# Tuning a minibinder against a Moorella HTH-type regulator

The target is a putative helix-turn-helix (HTH) transcriptional regulator from Moorella, and the sequence used here may represent one domain of it.

Target sequence: MKGIDFMKAEFFKALAHPTRVRIINLLFYDERCVCELMNELDLEQPNVSQHLAILRKQDIVDTTKKGLQVFYRIADPHIITLMKLVEEIISDKLIINTSLTQKSNKT

The starting design, a helical minibinder of 92 residues: GIEGLTPAERRELRRLINIIVGFLYYIMGEPEDPEYVRELRELYRLMQRMGLAAVREVYRRVERINRELEDPREIARASMRAIRRVARRAAQ

Predicted structure:
């Protein structure tokens, strides 16, 4: 009974958190163990595994286990493309910080 | 405690704790149960206080438990008991 619009909404809800966006960015180029992700994200936030579960439930990330180590990776390269497009929209030239960054980088 | 650890030793301590907690969360199917999550946070804080030698011992015990048992609930319970036992000894 649930249509594609509902499924899209649930998918976007899984992405709608700064920690989960940062997790995806950390996974852009290679898989990482959960220990590395916890180190990159703040230790005062011991719920990194709950964020990973939300992403895994929507098939945004995949896991493998080697002994006690759990590794995560982006499940579908289209997700990387999607996140880069979102980044381009946000860095629109109407944002003053983007304009100032362009001047700094071009010198 | 954690007093006297070098920066490299503090990084290793953090790494081992993160592996252990991440493993315990993963094998239970990544539950949303607030009591289980709270218990893992308590164990996380407990391991931060134990010191590197104690957490290395915990790691070895959890690794053995994971090899010897098959049921995730039994693995989790035995591992949590092992953490608390090692913590009790480290506090003496």
């Amino acid at each position: 009974m649930k249509g594609i619009d509902f499924m899209k909404a649930e998918f976007f809800k899984a992405l709608a958190h700064p920690t989960r966006v940062r997790i995806i960015n950390l996974l852009f180029y290679d898989e990482r163990c959960v220990c590395e992700l916890m180190n990159e994200l703040d230790l005062e936030q011991p719920n990194v595994s709950q964020h990973l579960a939300i992403l895994r439930k929507q098939d945004i990330v995949d896991t493998t286990k080697k002994g006690l180590q759990v590794f995560y990776r982006i499940a579908d390269p289209h997700i990387i493309t999607l996140m880069k497009l979102v980044e381009e929209i946000i860095s629109d030239k109407l944002i003053i910080n983007t304009s100032l960054t362009q001047k700094s980088n071009k010198t | 405690g954690i007093e006297g650890l070098t920066p490299a030793e503090r990084r290793e301590l953090r790494r081992l704790i993160n592996i252990i907690v991440g493993f315990l969360y993963y094998i239970m199917g990544e539950p949303e149960d607030p009591e289980y999550v709270r218990e893992l946070r308590e164990l996380y804080r407990l391991m931060q206080r134990m010191g590197l030698a104690a957490v290395r011992e915990v790691y070895r015990r959890v690794e053995r438990i994971n090899r010897e048992l098959e049921d995730p609930r039994e693995i989790a319970r035995a591992s949590m008991r092992a953490i608390r036992r090692v913590a009790r000894r480290a506090a003496q």

The site on the target includes a helical surface running from Q45 to K57, the nearby V34, C35 and M38, and a pair of strands bearing T63, K65, V70 and Y72, with L68 in the loop between them. The binder meets it with three helices and the loop after helix 1.

All structures and binding effects described here are computational predictions, not laboratory measurements. Each variant is built on the running best and compared with it.

## Y25F/N66D

Y25F/N66D is a far better predicted binder than the start and becomes the running best. In helix 1, Y25 lies against target S49 and A53; without the hydroxyl, the ring settles on P46, S49 and Q50. In helix 3, D66 keeps the contact with target L68 and adds a salt bridge to K65.

The pose also shifts: binder Y26 engages target R56, while binder E30 gives up its links to A53, R56 and Y72. Better ring packing and charge pairing could both contribute.

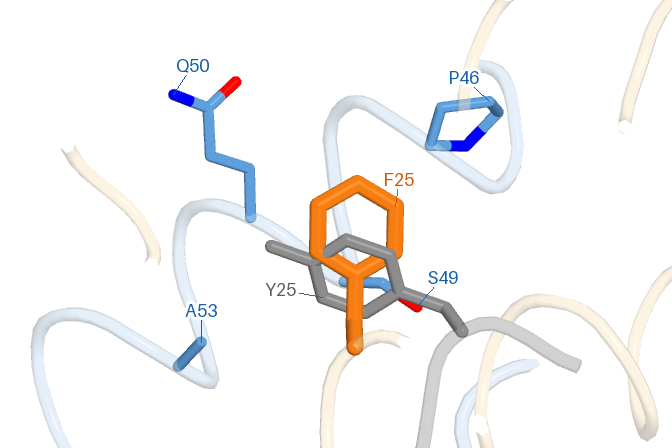
Y25F beside target P46, S49, Q50 and A53, with the old side chain gray, the new one orange and target residues blue. These views use one predicted model apiece and draw its polar contacts as dashes; only those that persist from model to model count as bonds in the text.

## R41N/E63D

R41N/E63D is predicted to weaken binding. From helix 2, R41 packs on target P46 and hydrogen bonds to N47 and Q50. Asparagine keeps only the packing, probably because it is too short to reach those partners. In helix 3, D63 touches target L68 just as E63 does.

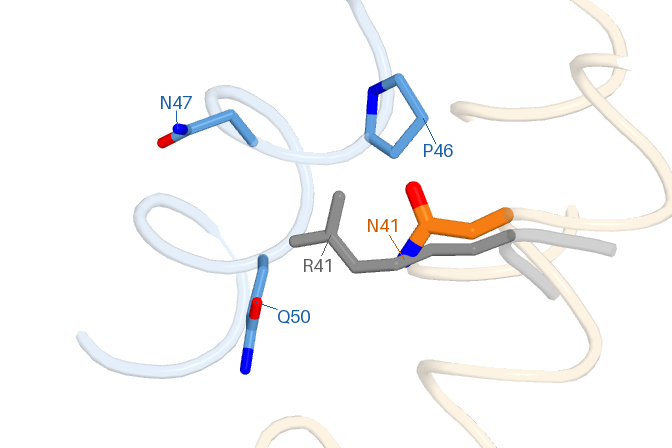
R41N with target P46, N47 and Q50.

## N18Q/Y26D

The calculation disfavors N18Q/Y26D, both in helix 1. Q18 retains the contacts with target M38 and Q45 and adds C35. The Y26 ring spans target R56, T63, K65 and V70, whereas aspartate forms a salt bridge to R56 but packs only on V70. The new charge pair may be poor compensation for a broad aromatic surface.

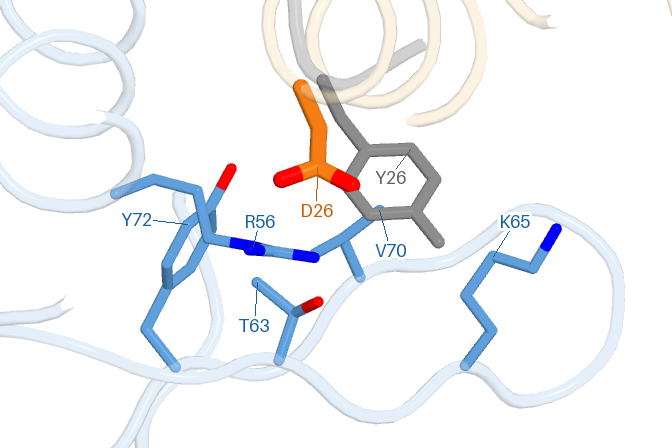
Y26D with target R56, T63, K65, V70 and Y72.

## Y44S/E63I

With Y44S/E63I, the modelled interface deteriorates sharply. Y44, in helix 2, covers target Q45 and P46, while the small serine makes no steady contact. I63 still meets target L68, but binder D66 no longer does, and binder R41 loses its hydrogen bond to Q50. Removing the ring is a plausible cause, although it is not tested alone.

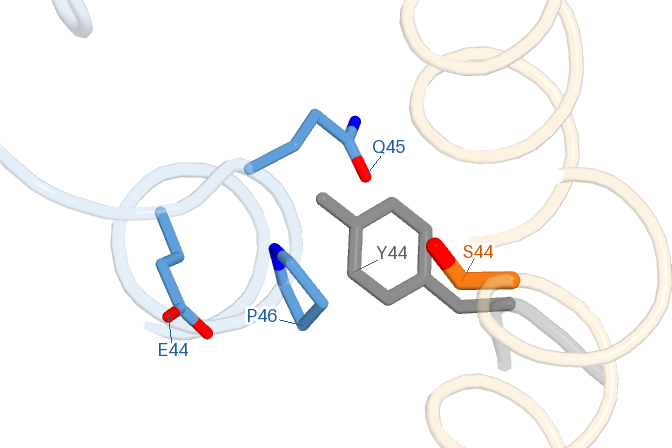
Y44S with target E44, Q45 and P46.

## G22S/E32T

G22S/E32T is a poorer predicted binder. G22, in helix 1, only grazes target Q45 and S49; serine reaches V34 but forms no hydrogen bond. In the loop, residue 32 trades a faint contact with target I54 for one with K57. Neighboring binder P31 loses its hold on Q50, I54 and K57, which suggests that the loop is unseated.

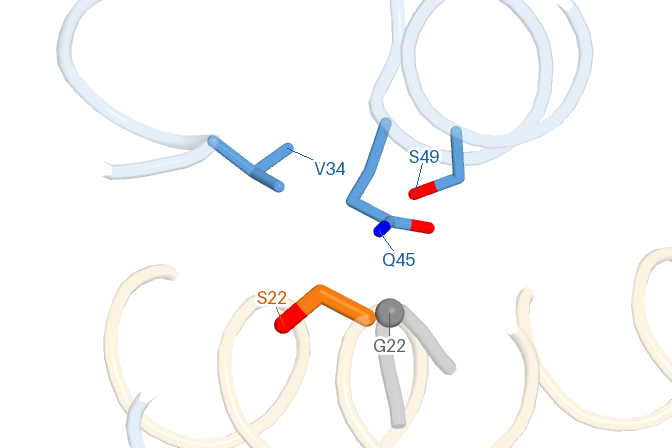
G22S with target V34, Q45 and S49.

## V21S/F25Q

V21S/F25Q is predicted to be deleterious. Both substitutions make helix 1 more polar. S21 still touches target Q45, but Q25 keeps only S49, leaving P46 and Q50. Backbone hydrogen bonds from binder N18, Y26 and P31 also disappear. A flexible amide probably supports this region less well than a flat ring.

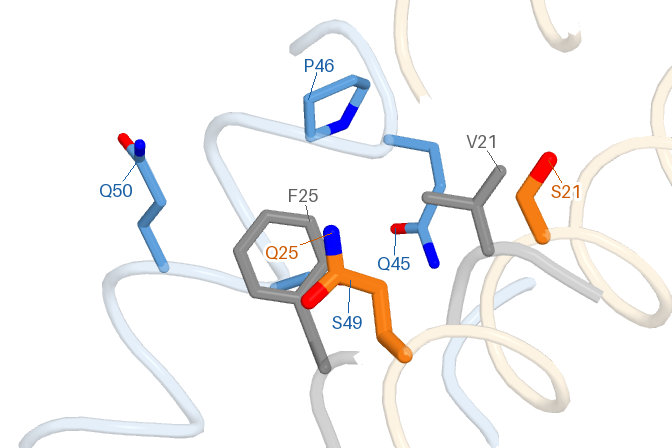
V21S/F25Q with target Q45, P46, S49 and Q50.

## F25W/R41Y

The calculation strongly disfavors F25W/R41Y. Tryptophan touches the same target residues as phenylalanine, and Y41 keeps P46 without arginine's hydrogen bonds to N47 and Q50. Nearby, binder P31 loses Q50 and I54, and binder V37 loses Q50. The larger indole may crowd its neighbors, though the two substitutions cannot be separated here.

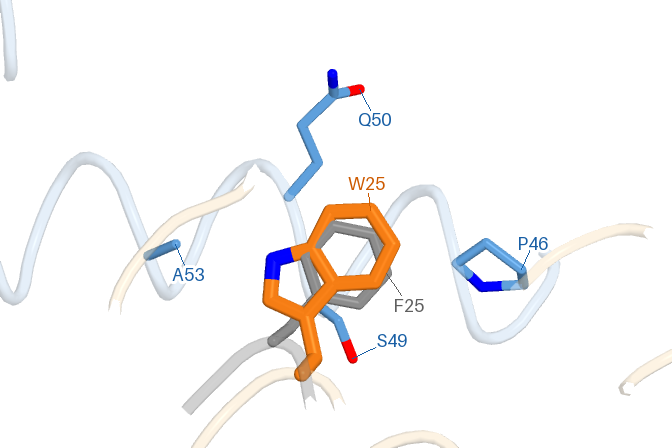
F25W with target P46, S49, Q50 and A53.

## I19A/V62M

I19A/V62M is predicted to weaken binding greatly. I19, in helix 1, rests on target L68 and Q69, whereas alanine scarcely reaches L68. M62, in helix 3, maintains valine's contact with L68. Several binder side chains surround this leucine, and trimming I19 probably opens a gap that methionine does not fill.

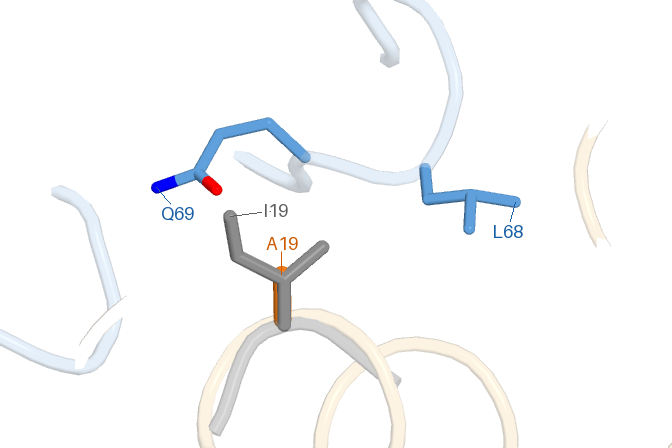
I19A with target L68 and Q69.

## R41Y/V62L

The modelled interface deteriorates with R41Y/V62L. Y41 packs on target P46 and hydrogen bonds to the N47 backbone, but lacks arginine's bond to Q50. L62 contacts target L68 as valine does. These modest differences do not clearly explain the outcome; leucine's different shape may fit less well beside L68.

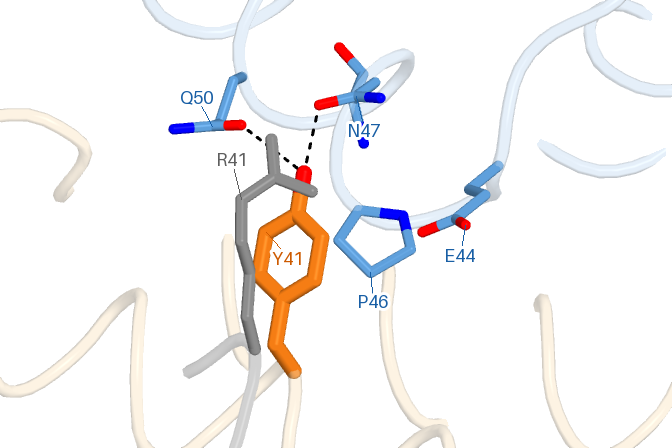
R41Y with target E44, P46, N47 and Q50.

## Y59M/V62S

Y59M/V62S is predicted to be deleterious. Both helix 3 positions face target L68. M59 preserves the contact without an aromatic ring, while S62 all but loses it. A leucine is generally best buried among nonpolar groups, so this smaller, more polar lining probably covers it less well.

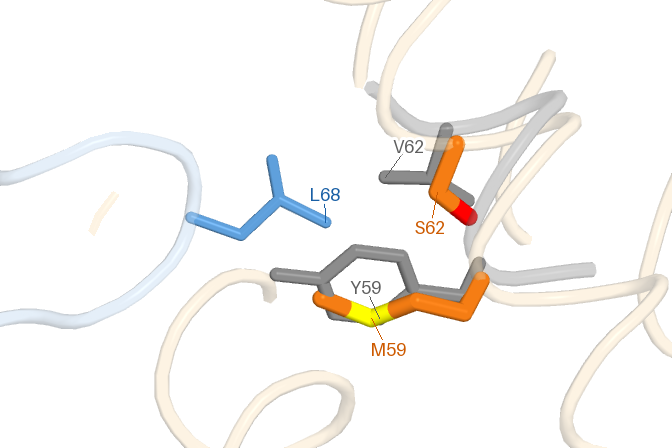
Y59M/V62S with target L68.

## F25Y/Y26A

F25Y/Y26A is a much poorer predicted binder. Y25 keeps phenylalanine's partners, although binder P31 and V37 lose contacts with target Q50, and binder R41 its bond to N47. A26 retains the backbone hydrogen bond to target R56 but packs only on V70. As with Y26D, losing the ring at 26 accompanies a decline, and the restored hydroxyl at 25 may add to it.

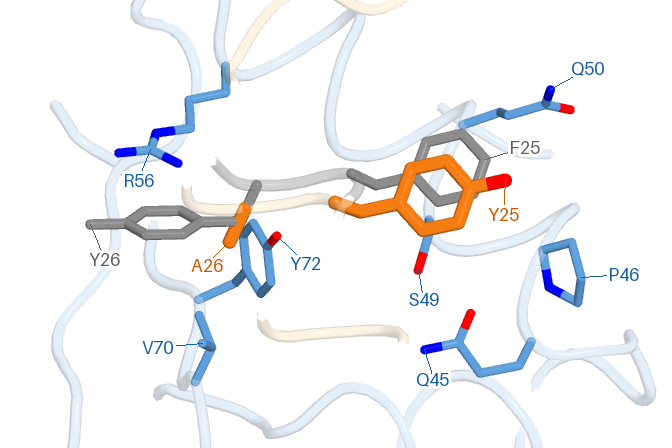
F25Y/Y26A with target Q45, P46, S49, Q50, R56, V70 and Y72.

## N18L/F23D

N18L/F23D is predicted to be highly deleterious. In the running best, N18 touches target M38 and Q45, and F23, also in helix 1, lies on K65 and L68. The variant cannot be placed on the target with confidence, so its contacts are unknown. Swapping a ring for a charge beside L68 could be costly, as could putting leucine beside polar Q45.

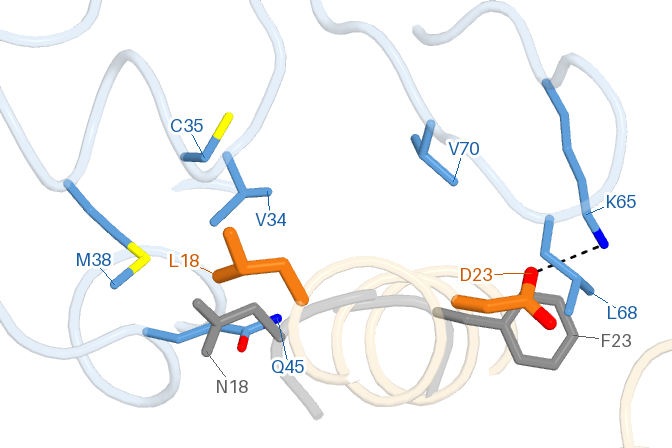
N18L/F23D with target V34, C35, M38, Q45, K65, L68 and V70.

## G22D/E30D

G22D/E30D is predicted to strengthen binding and becomes the running best. Where glycine makes only glancing contact, D22 packs on target V34, S49 and Y72 and hydrogen bonds to the latter two, whose hydroxyls suit a carboxylate. In the loop, E30 and D30 both form a salt bridge with target K57. The new contacts point to D22 as the likelier contributor.

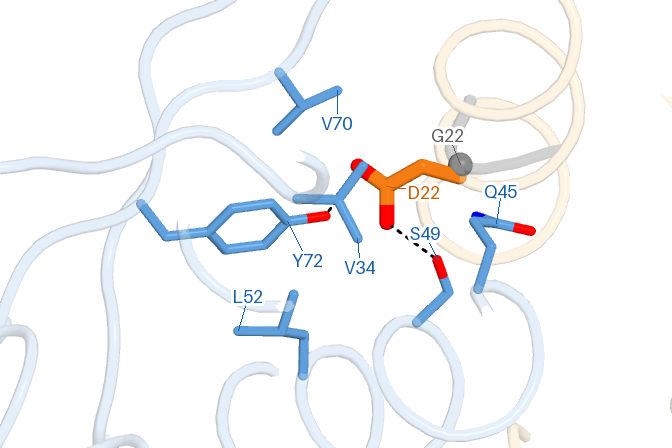
G22D with target V34, Q45, S49, L52, V70 and Y72.

## D22Q/P31A

D22Q/P31A is disfavored by the calculation. The longer Q22 hydrogen bonds to the backbone of target L68 and V70, abandoning S49 and Y72. In the loop, P31 packs on target A53, I54 and K57 and bonds through its backbone to Q50; alanine merely brushes Q50 and A53. Binder E32 gains a salt bridge to K57, apparently too little to offset these losses.

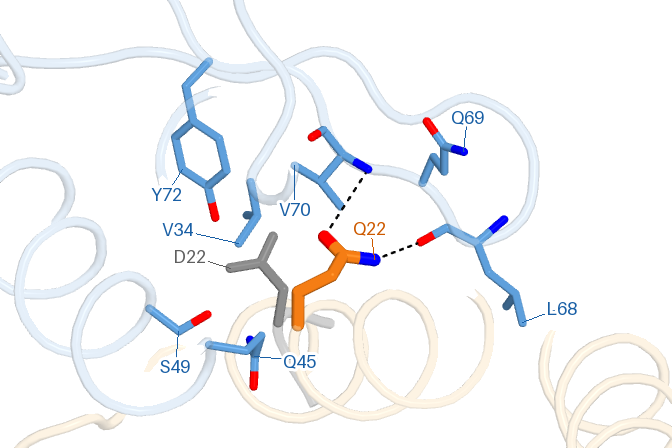
D22Q with target V34, Q45, S49, L68, Q69, V70 and Y72.

## N18D/R41Y

The modelled interface improves with N18D/R41Y, which is carried forward as the running best. D18 keeps its packing and backbone hydrogen bond with target Q45 but leaves M38. Y41 again rests on P46 and bonds to the N47 backbone, and binder V21 now reaches P46 too.

The contacts offer no clear reason for the gain. R41Y also appears in the disfavored F25W/R41Y and R41Y/V62L, so its effect may depend on context, or its partner substitutions may decide the outcomes.

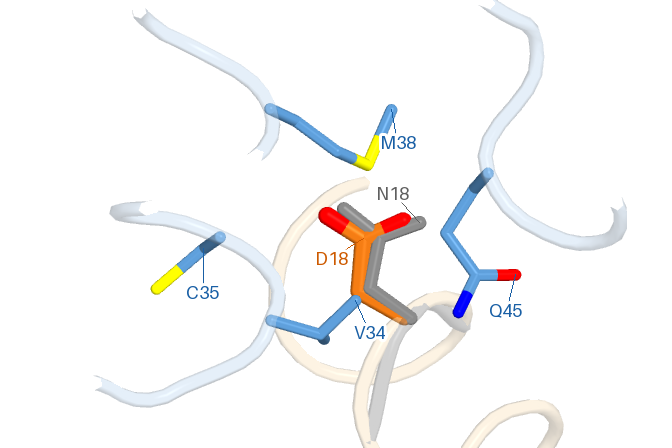
N18D with target V34, C35, M38 and Q45.

## R14E/V21M

R14E/V21M is predicted to be neutral, and the running best stands. Residue 14, in helix 1, makes no steady target contact with either charge. M21 keeps target Q45 and loses P46, suggesting that this position tolerates some change in nonpolar shape.

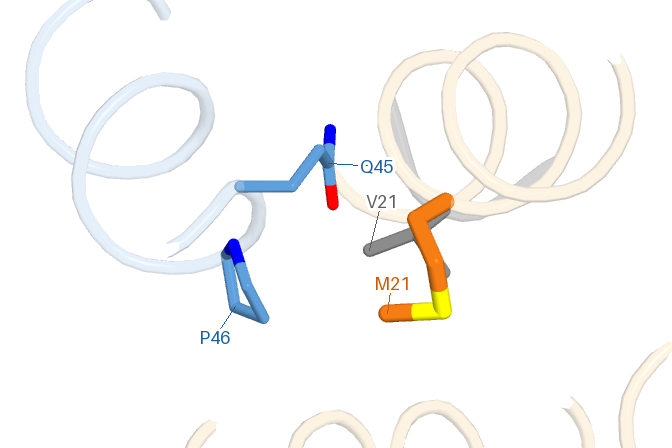
V21M with target Q45 and P46.

## G29D/E70D

Predicted binding is essentially unchanged by G29D/E70D, so neither loop substitution is kept. G29 skims target K57, and D29 forms a backbone hydrogen bond to it, with no evident benefit. Binder residue 70 has no lasting contact with the target in either form.

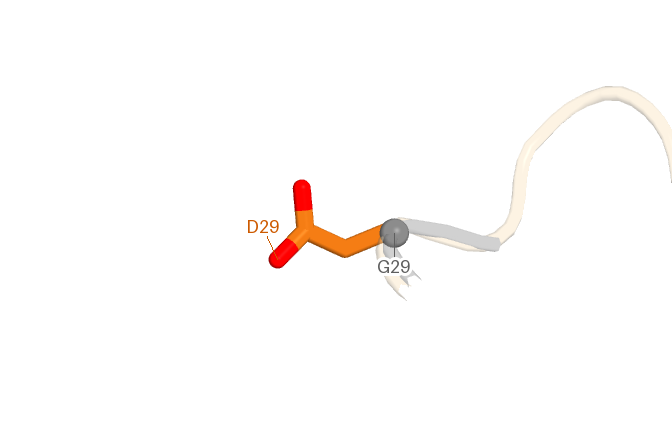
Close-up of G29D, with no target residue near enough to be drawn.

## The final design

The best design overall carries N18D/G22D/Y25F/E30D/R41Y/N66D. It is a far better predicted binder than the start, and its interface is modelled with confidence.

Final sequence: GIEGLTPAERRELRRLIDIIVDFLFYIMGDPEDPEYVRELYELYRLMQRMGLAAVREVYRRVERIDRELEDPREIARASMRAIRRVARRAAQ

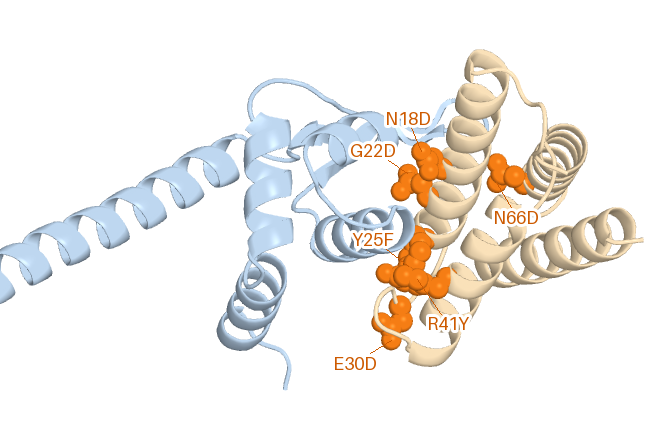
The final complex, with the target pale blue, the binder pale orange and the side chains that differ from the start as orange spheres.

## What this target wants from a binder

Because the substitutions come in pairs, preferences at single positions are inferences. The predictions favor aromatic cover at several places: binder F25 on target P46, S49 and Q50, Y26 across R56 and the strands, and Y44 on Q45 and P46. They also favor enclosing target L68 with binder I19, F23, Y59 and V62, and keeping binder P31 against A53, I54 and K57.

The favored polar groups have specific partners. Binder D22 meets the hydroxyls of target S49 and Y72, and D66 pairs with K65. Position 41 does best with a side chain long enough to pack on P46 and hydrogen bond to N47, either arginine or, alongside D18, tyrosine.

The calculations argue against replacing the interface rings with small or polar residues, enlarging F25, thinning the nonpolar cover of target L68, or departing from valine at binder position 62. An added salt bridge does not appear to repay lost packing, and charge changes at the fringe bring no predicted gain.